The target was a BD-FAE-like domain-containing protein.

Target sequence: MRPLTCLFALVLASTVAAQQPAKAKPEPTKLSSELTSSLDAHPALVYATYGEREMLLDLWRPKAAGNPLPAIICIHGGGWFKGDRNSMANLAQALAAKGYVTATISYRLSGEAKFPAAIQDCKAAVRFLRANAEKFGILSDSIGVTGLSAGGHLAALLSTSGGVKELEGEGGNADQSSAVQACVAMGAQSDLESARIGELSSKADDPFYRTFLGDSQKKIPQTYALASPRHHLEKTDPPLAFMAGELDDASTHADDARVDLEKLGIPTGLTLIPQAPHAFLGQQKAFDTCVSACDTFFNHHLKKTK

Starting minibinder sequence: MFTKELMDDLFEYFDLEDEFKVAFAGAEDEEEKKRVKKEAKKELEEFEKEFEKKYPDFTLSNFHLPGYDGFFDSVEKQ

Co-folded model of the target and the binder:
Amino acid sequence: MRPLTCLFALVLASTVAAQQPAKAKPEPTKLSSELTSSLDAHPALVYATYGEREMLLDLWRPKAAGNPLPAIICIHGGGWFKGDRNSMANLAQALAAKGYVTATISYRLSGEAKFPAAIQDCKAAVRFLRANAEKFGILSDSIGVTGLSAGGHLAALLSTSGGVKELEGEGGNADQSSAVQACVAMGAQSDLESARIGELSSKADDPFYRTFLGDSQKKIPQTYALASPRHHLEKTDPPLAFMAGELDDASTHADDARVDLEKLGIPTGLTLIPQAPHAFLGQQKAFDTCVSACDTFFNHHLKKTK
Amino acid sequence: MFTKELMDDLFEYFDLEDEFKVAFAGAEDEEEKKRVKKEAKKELEEFEKEFEKKYPDFTLSNFHLPGYDGFFDSVEKQ
């Protein structure tokens, strides 16, 4: 099939010469074998079922843990259109090594089902972990969430939309709460009601917002509001912090959402990762900064004494 | 309308843009910044030409990741 991928690969190979000062080219993210061997892995667990469609997650926990641990769900990006749980596996394993039960989830992509399918899947994953808390050694009242790009948007929406019936969905474990207790949203849009998104979604060939939500912001403004983490902010929401690469667009800083969170008394903040682009988890230095910042935030909010 | 192949190619373009953003931010002086801009222009325009040849109903410069500036918009803000 193919030629563009081959051309793109050849272009990347030729950029070695164009990147001659790039002794500073970022090292690709790699986990040590010591880290990965310290974890028990449970791949391809079914967390939700819709007829014959099964939704999958991978789960890790430290081998040495004797007591229940807080949990963190890691949600992949890809414009809601592409990707799977594997792209978050390194982050989930690095966090598990810090003393968490972690999971990466796949969710229904926008080519398969429009909003609210993806967020309903994320909520089903929380219910699944809570329903199986004893089996996996999870503190059922200490479940956090993180994600990058589209996954960061879904993480923030999951955190802010507790009690929103339309977003709860089916998929099993209906007797369990889908609420999370802390969120780190990375490279994420927190407000889909902006004028810029209105402009982008007005284009007939927009592959992201129209594909994800079904139409333009002008035509279905209530859907864009429903999909906006900022729209749902309430004083009972859990802590919600943001992270972005320094070289990413300023809309991922969530300035307006953070002002709203501060007014509501909800712990929040922004971590900018120096020299990092939008898709920063593949760069070792940015990845390590992300792991450390996430552990600091989740340790404070998921492991605190009542 | 949006196939998996088109979306894979589009994300490869975004990855290439990110590589040039990192290279530009890491440049030690103005001469190196100019070299990065020149190479980015060459490679991104070549990619755009091939993309629009393969997908004639689409204009690559109209596509943005949610909340994402392209390379040239990003460097103009610095």

All structures and binding effects here were computed rather than measured, and may be mistaken.

## Step 1: V22S

Val22, in the binder's first helix, rested against target Pro277. When introduced into this binder, V22S impaired predicted binding. The serine left Pro277 for target Pro26 and hydrogen-bonded to target Gln283. That bond probably did not repay the loss of a nonpolar contact, since a polar group must give up water to gain a partner. The starting design remained the parent sequence.

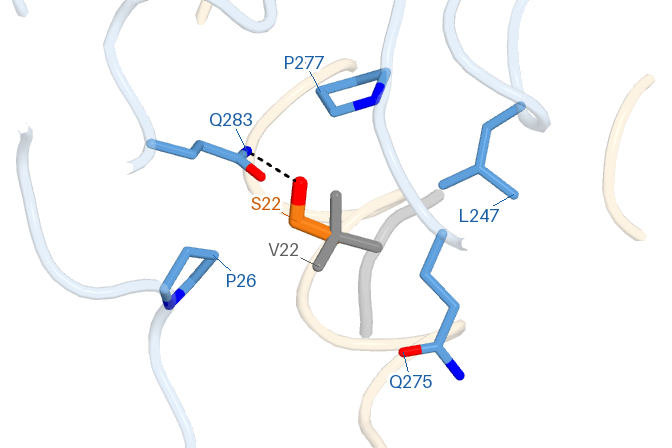
V22S near target Pro26, Pro277 and Gln283, with the old side chain gray, the new one orange and target residues blue. Throughout, dashed lines are the polar contacts of just the one model drawn; some don't hold up in repeat predictions, and the text doesn't count them.

## Step 2: M7I/K21A

In the first helix, binder Met7 lay against target Phe81, Pro207 and Phe208, while binder Lys21 only grazed target Leu247. The M7I/K21A variant showed a large loss of predicted affinity and was dropped. Ile7 kept only Phe81, the binder shifted, and its Pro66 lost target Tyr209. The disturbed hydrophobic packing may explain the loss, but this step could not assign it to either mutation.

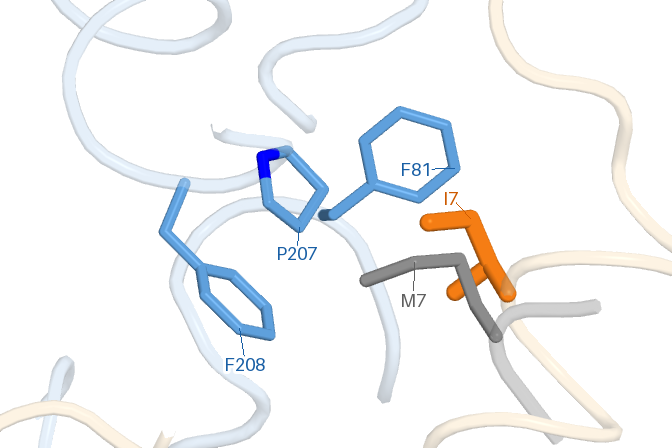
M7I with target Phe81, Pro207 and Phe208.

## Step 3: D18Y/P66T

Binder Asp18, in the first helix, touched target Pro277 and hydrogen-bonded to the backbone of target Ala279. Pro66, in the binder's loop, nestled against target Trp80, Phe208 and Tyr209. Carrying D18Y/P66T, the binder was predicted to underperform the parent sequence by far, and the pair was discarded. The variant could not be placed reliably on the target, leaving no contacts to interpret. Losing either the aspartate's hydrogen bond or the proline's rigid ring could have been responsible.

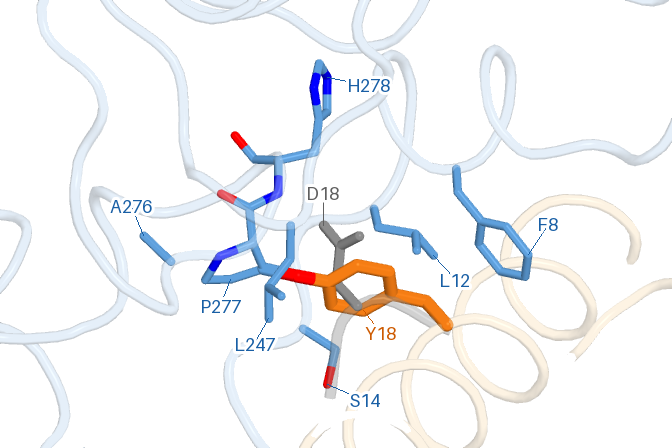
D18Y with target residues including Leu247, Ala276, Pro277 and His278.

## Step 4: E50K/F63I

Binder Glu50, in the second helix, had no lasting contact with the target, while Phe63, in the binder's loop, leaned on target Asp205 and Pro207. Predicted affinity after E50K/F63I stood above that of the parent sequence, and both mutations were carried forward. Ile63 kept Pro207, and new hydrogen bonds joined binder Thr59, Asn62 and Arg35 to target Asp205, Lys203 and Gln20, respectively. A smaller side chain may have let the loop settle, although Lys50, still out of contact, could have contributed through its charge.

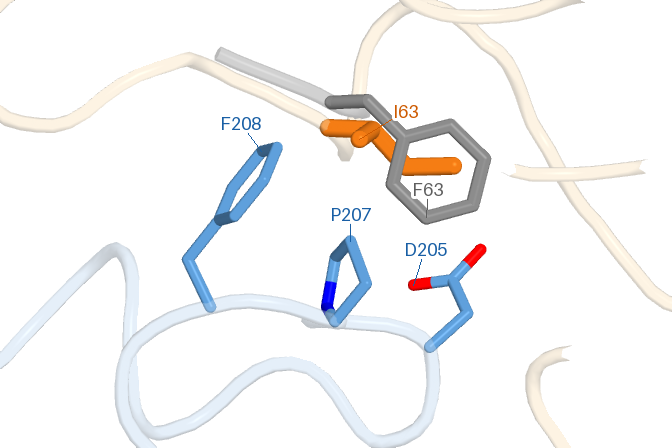
F63I beside target Asp205, Pro207 and Phe208.

## Step 5: D8K/Y68F

Binder Asp8, in the first helix, formed a salt bridge with target Lys82, and Tyr68, in the binder's loop, touched target His278. The prediction for D8K/Y68F: no appreciable change in binding. Phe68 kept His278, while the salt bridge vanished along with first-helix contacts to target Lys23. Neither the bridge nor the tyrosine hydroxyl seemed essential, unless opposing effects cancelled. The pair was not kept.

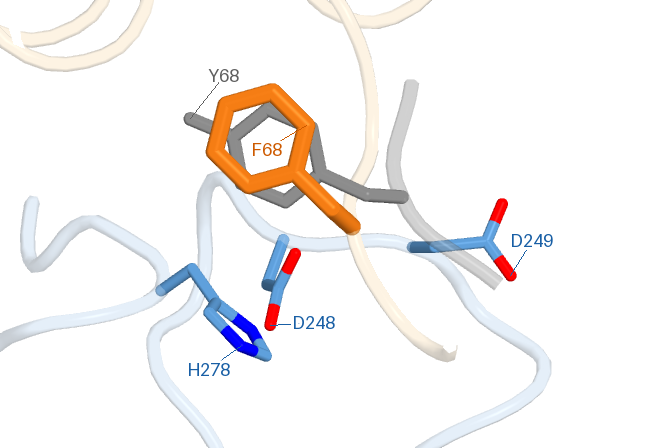
Y68F near target Asp248, Asp249 and His278.

## Step 6: M7I

Binder Met7, still against target Phe81, Pro207 and Phe208, was now changed alone. With M7I in place, the binder was predicted to bind better, and this became the parent sequence. Ile7 held Phe81 and Pro207 and traded Phe208 for target Lys82, while binder Ile63 gained target Asp205. Isoleucine is less flexible than methionine and may have cost less to fix in place. The loss in step 2 therefore pointed toward K21A, though that variant also lacked E50K/F63I.

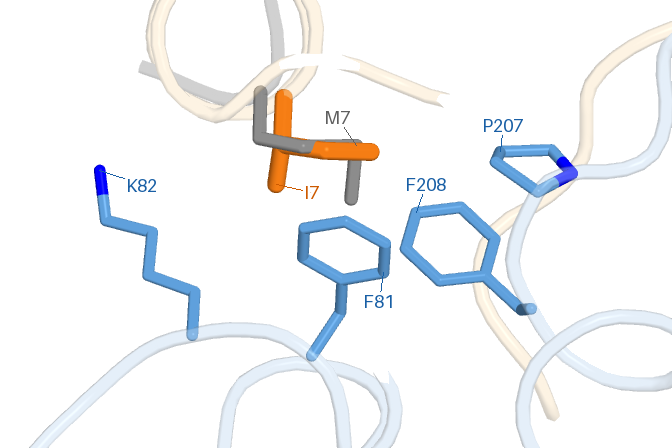
M7I among target Phe81, Lys82, Pro207 and Phe208.

## Step 7: I63L

Ile63, in the binder's loop, sat against target Asp205 and Pro207. Introducing I63L weakened predicted binding, so isoleucine stayed. Leucine touched the same residues, but the hydrogen bonds from binder Thr59 to target Asp205 and from binder Asp18 to target Ala279 disappeared. These side chains are isomers, so the position of the branch probably mattered in seating the loop.

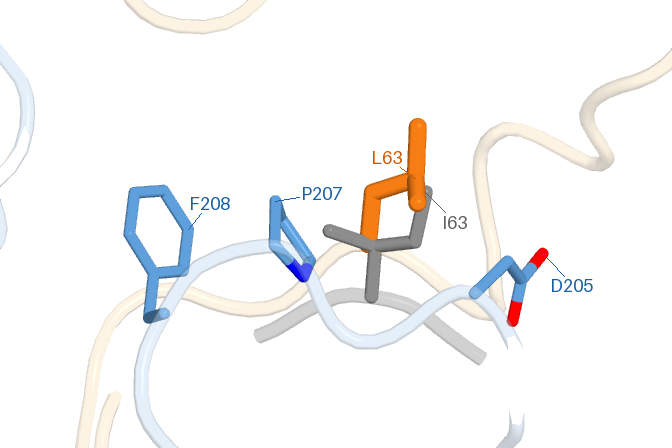
I63L beside target Asp205, Pro207 and Phe208.

## Step 8: N62F/G67L

In the binder's loop, Asn62 touched target Lys203, and Gly67 lay at the edge of contact with target residues including Gln189, Tyr209, Asp249 and His278. Predicted affinity after N62F/G67L fell far below that of the parent sequence, which was retained. Phe62 met target Pro207, Leu67 found no stable partner, and the binder shifted, its Ile7 and Ile63 both losing Pro207. Leucine may not have fitted where glycine did, or phenylalanine may have displaced its neighbours.

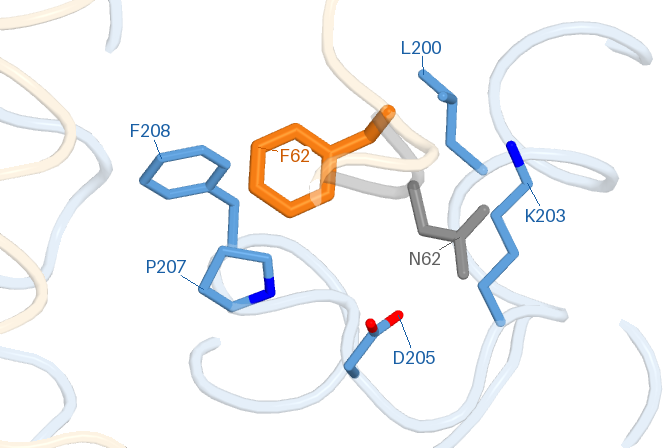
N62F with target Leu200, Lys203, Asp205, Pro207 and Phe208.

## Step 9: K21M

Binder Lys21, in the first helix, made only glancing contact with target Leu247. The prediction for K21M: a far worse binder. Methionine engaged Leu247 more fully, but binder Ile63, Tyr68 and Asp69 lost their packing against target Asp205, His278 and Asp249, respectively. Together with step 2, this suggested that the lysine mattered, perhaps because its positive charge suited the acidic target residues flanking Leu247. Lys21 stayed.

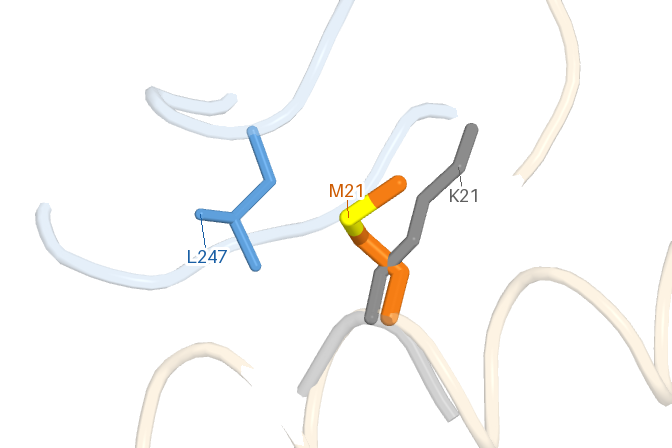
K21M next to target Leu247.

## Step 10: P66Y

Pro66, in the binder's loop, occupied the aromatic patch of target Trp80, Phe208 and Tyr209. With P66Y in place, the binder was expected to bind worse, and the mutation was dropped. Tyrosine reached target Gln189 and hydrogen-bonded to it through its own backbone, but lost Phe208, while binder Asp18 lost its bond to target Ala279. Proline's compact, rigid ring probably suited this site, consistent with the threonine-containing variant in step 3.

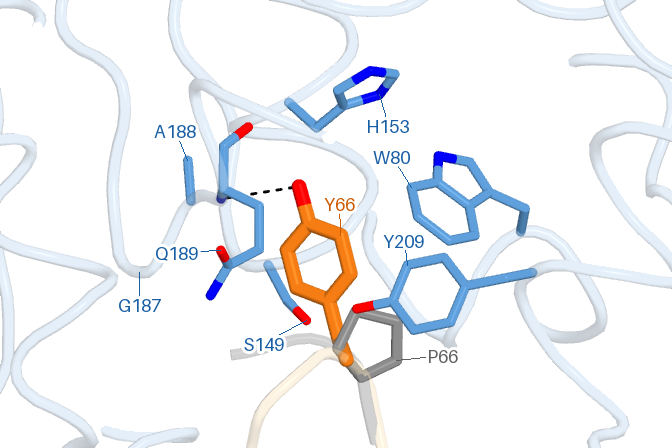
P66Y among target residues including Trp80, Gln189 and Tyr209.

## Step 11: E32D/K77R

Binder Glu32, in the second helix, brushed target Lys23, and binder Lys77, in the third, formed a salt bridge with target Asp249. The E32D/K77R variant gained predicted affinity and became the parent sequence. Arg77 exchanged the bridge for hydrogen bonds to the backbone of target Leu247 and Asp248, and binder Ser74 also bonded to the Leu247 backbone. Asp32 merely skimmed target Gln20. Arginine's broad guanidinium group can span neighbouring carbonyls, a plausible explanation, although neither mutation was tried alone.

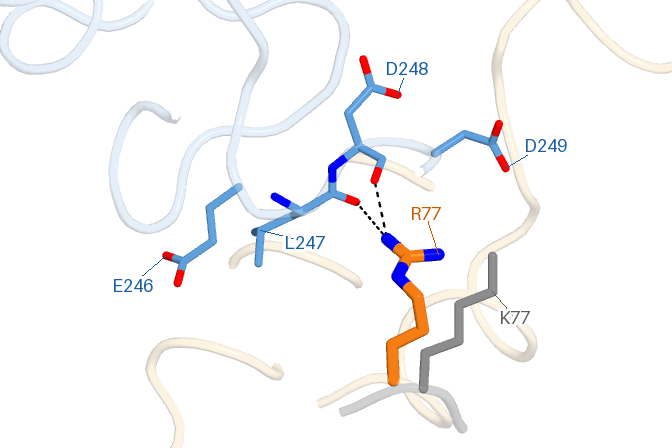
K77R alongside target Glu246, Leu247, Asp248 and Asp249.

## Step 12: K21A/N62Q

Binder Lys21 grazed target Leu247 from the first helix, and binder Asn62 met target Lys203 from the loop. Carrying K21A/N62Q, the binder fell far short of the parent sequence in predicted binding, and neither mutation was kept. Ala21 still grazed Leu247, and Gln62 added a hydrogen bond to Lys203, so the contacts did not explain the loss. Every variant lacking Lys21 had fared much worse, making K21A the likelier cause without clearing N62Q.

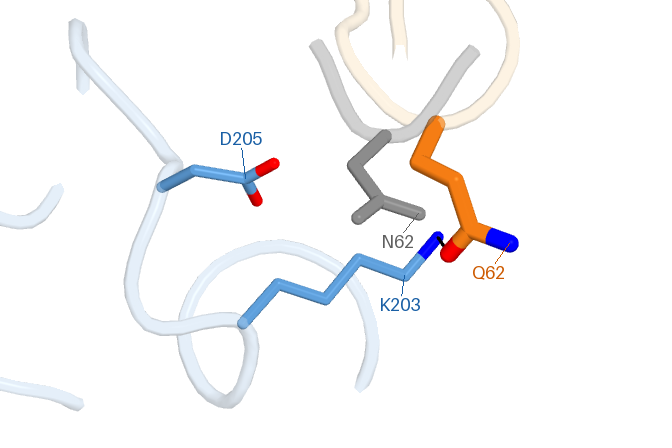
N62Q near target Lys203 and Asp205.

## Step 13: E46K/D73E

Neither Glu46, in the binder's second helix, nor Asp73, in its third, touched the target consistently. Predicted affinity after E46K/D73E stood about level with that of the parent sequence, which was retained. Lys46 stayed out of contact, while Glu73 formed a salt bridge with target Arg196. Such bridges often add little, because water already stabilizes the separate charges, and that may have applied here.

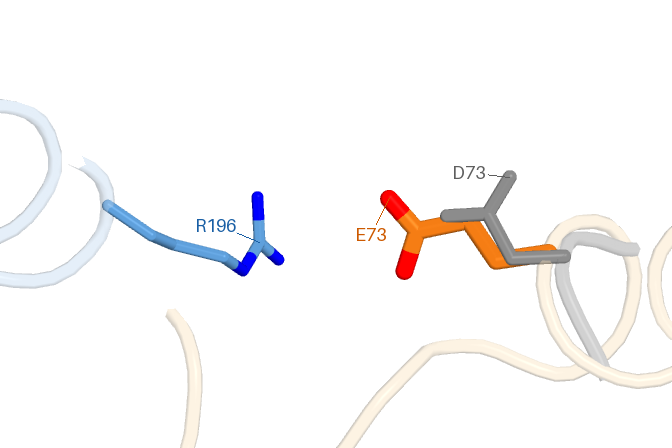
D73E with target Arg196.

## Step 14: D69N

Asp69, in the binder's loop, lay against target Asp249, bringing negative charges together. When introduced, D69N had essentially no effect on predicted binding, and it was not adopted. Asn69 touched target Asp248 and Asp249 and hydrogen-bonded to the backbone of target Leu247. The original repulsion may have been mild, but the contacts did not show why the added bond brought no gain.

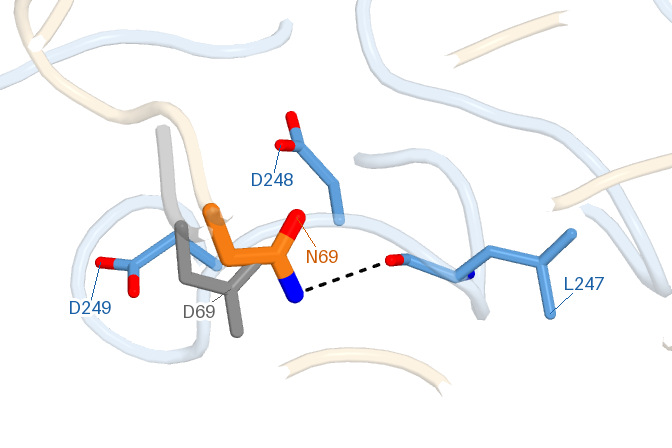
D69N beside target Leu247, Asp248 and Asp249.

## Step 15: R35E

Binder Arg35, in the second helix, hydrogen-bonded to the backbone of target Gln20. The R35E variant roughly matched the parent sequence in predicted affinity and was not kept. Glu35 made no persistent contact, suggesting that the bond to this probably flexible target loop had contributed little.

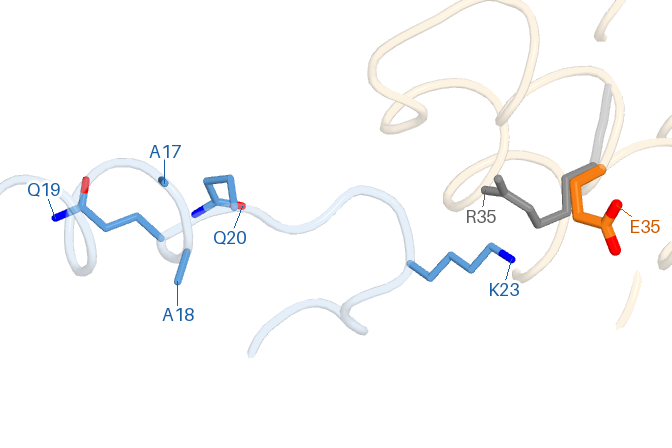
R35E near target Ala17, Ala18, Gln19, Gln20 and Lys23.

## The final design

The best design emerged from step 11 and carried M7I/E32D/E50K/F63I/K77R. It was predicted to bind far better than the starting design, with a confidently modelled interface.

Final sequence: MFTKELIDDLFEYFDLEDEFKVAFAGAEDEEDKKRVKKEAKKELEEFEKKFEKKYPDFTLSNIHLPGYDGFFDSVERQ

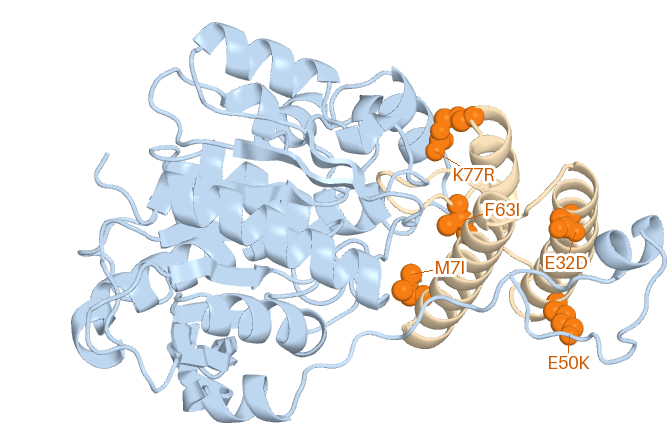
The final complex, with the target pale blue, the binder pale orange and side chains that differ from the start as orange spheres.

## What this target wants from a binder

The predictions favored nonpolar side chains over target Trp80, Phe81, Pro207, Phe208 and Tyr209. Binder Phe2, Leu10, Phe11, Phe14 and Leu65 covered much of this surface, though none was varied. Around them, the preferred binder residues were isoleucine at 7 and 63 and proline at 66, with valine preferred to serine at 22, against target Pro277.

Among polar features, the predictions favored keeping binder Lys21 despite its faint contact. The best design also hydrogen-bonded to the target backbone, through binder Asp18 at target Ala279 and binder Ser74 and Arg77 around target Leu247, although their separate contributions were not isolated.

The predictions argued against replacing binder Lys21 or Pro66, or putting bulky residues at binder positions 62 and 67 together. Variants that added or removed a salt bridge at binder position 73 or 8, or relieved repulsion at 69, changed little. A new local contact was no guarantee of a predicted gain, especially when established contacts around the binder's loop were lost.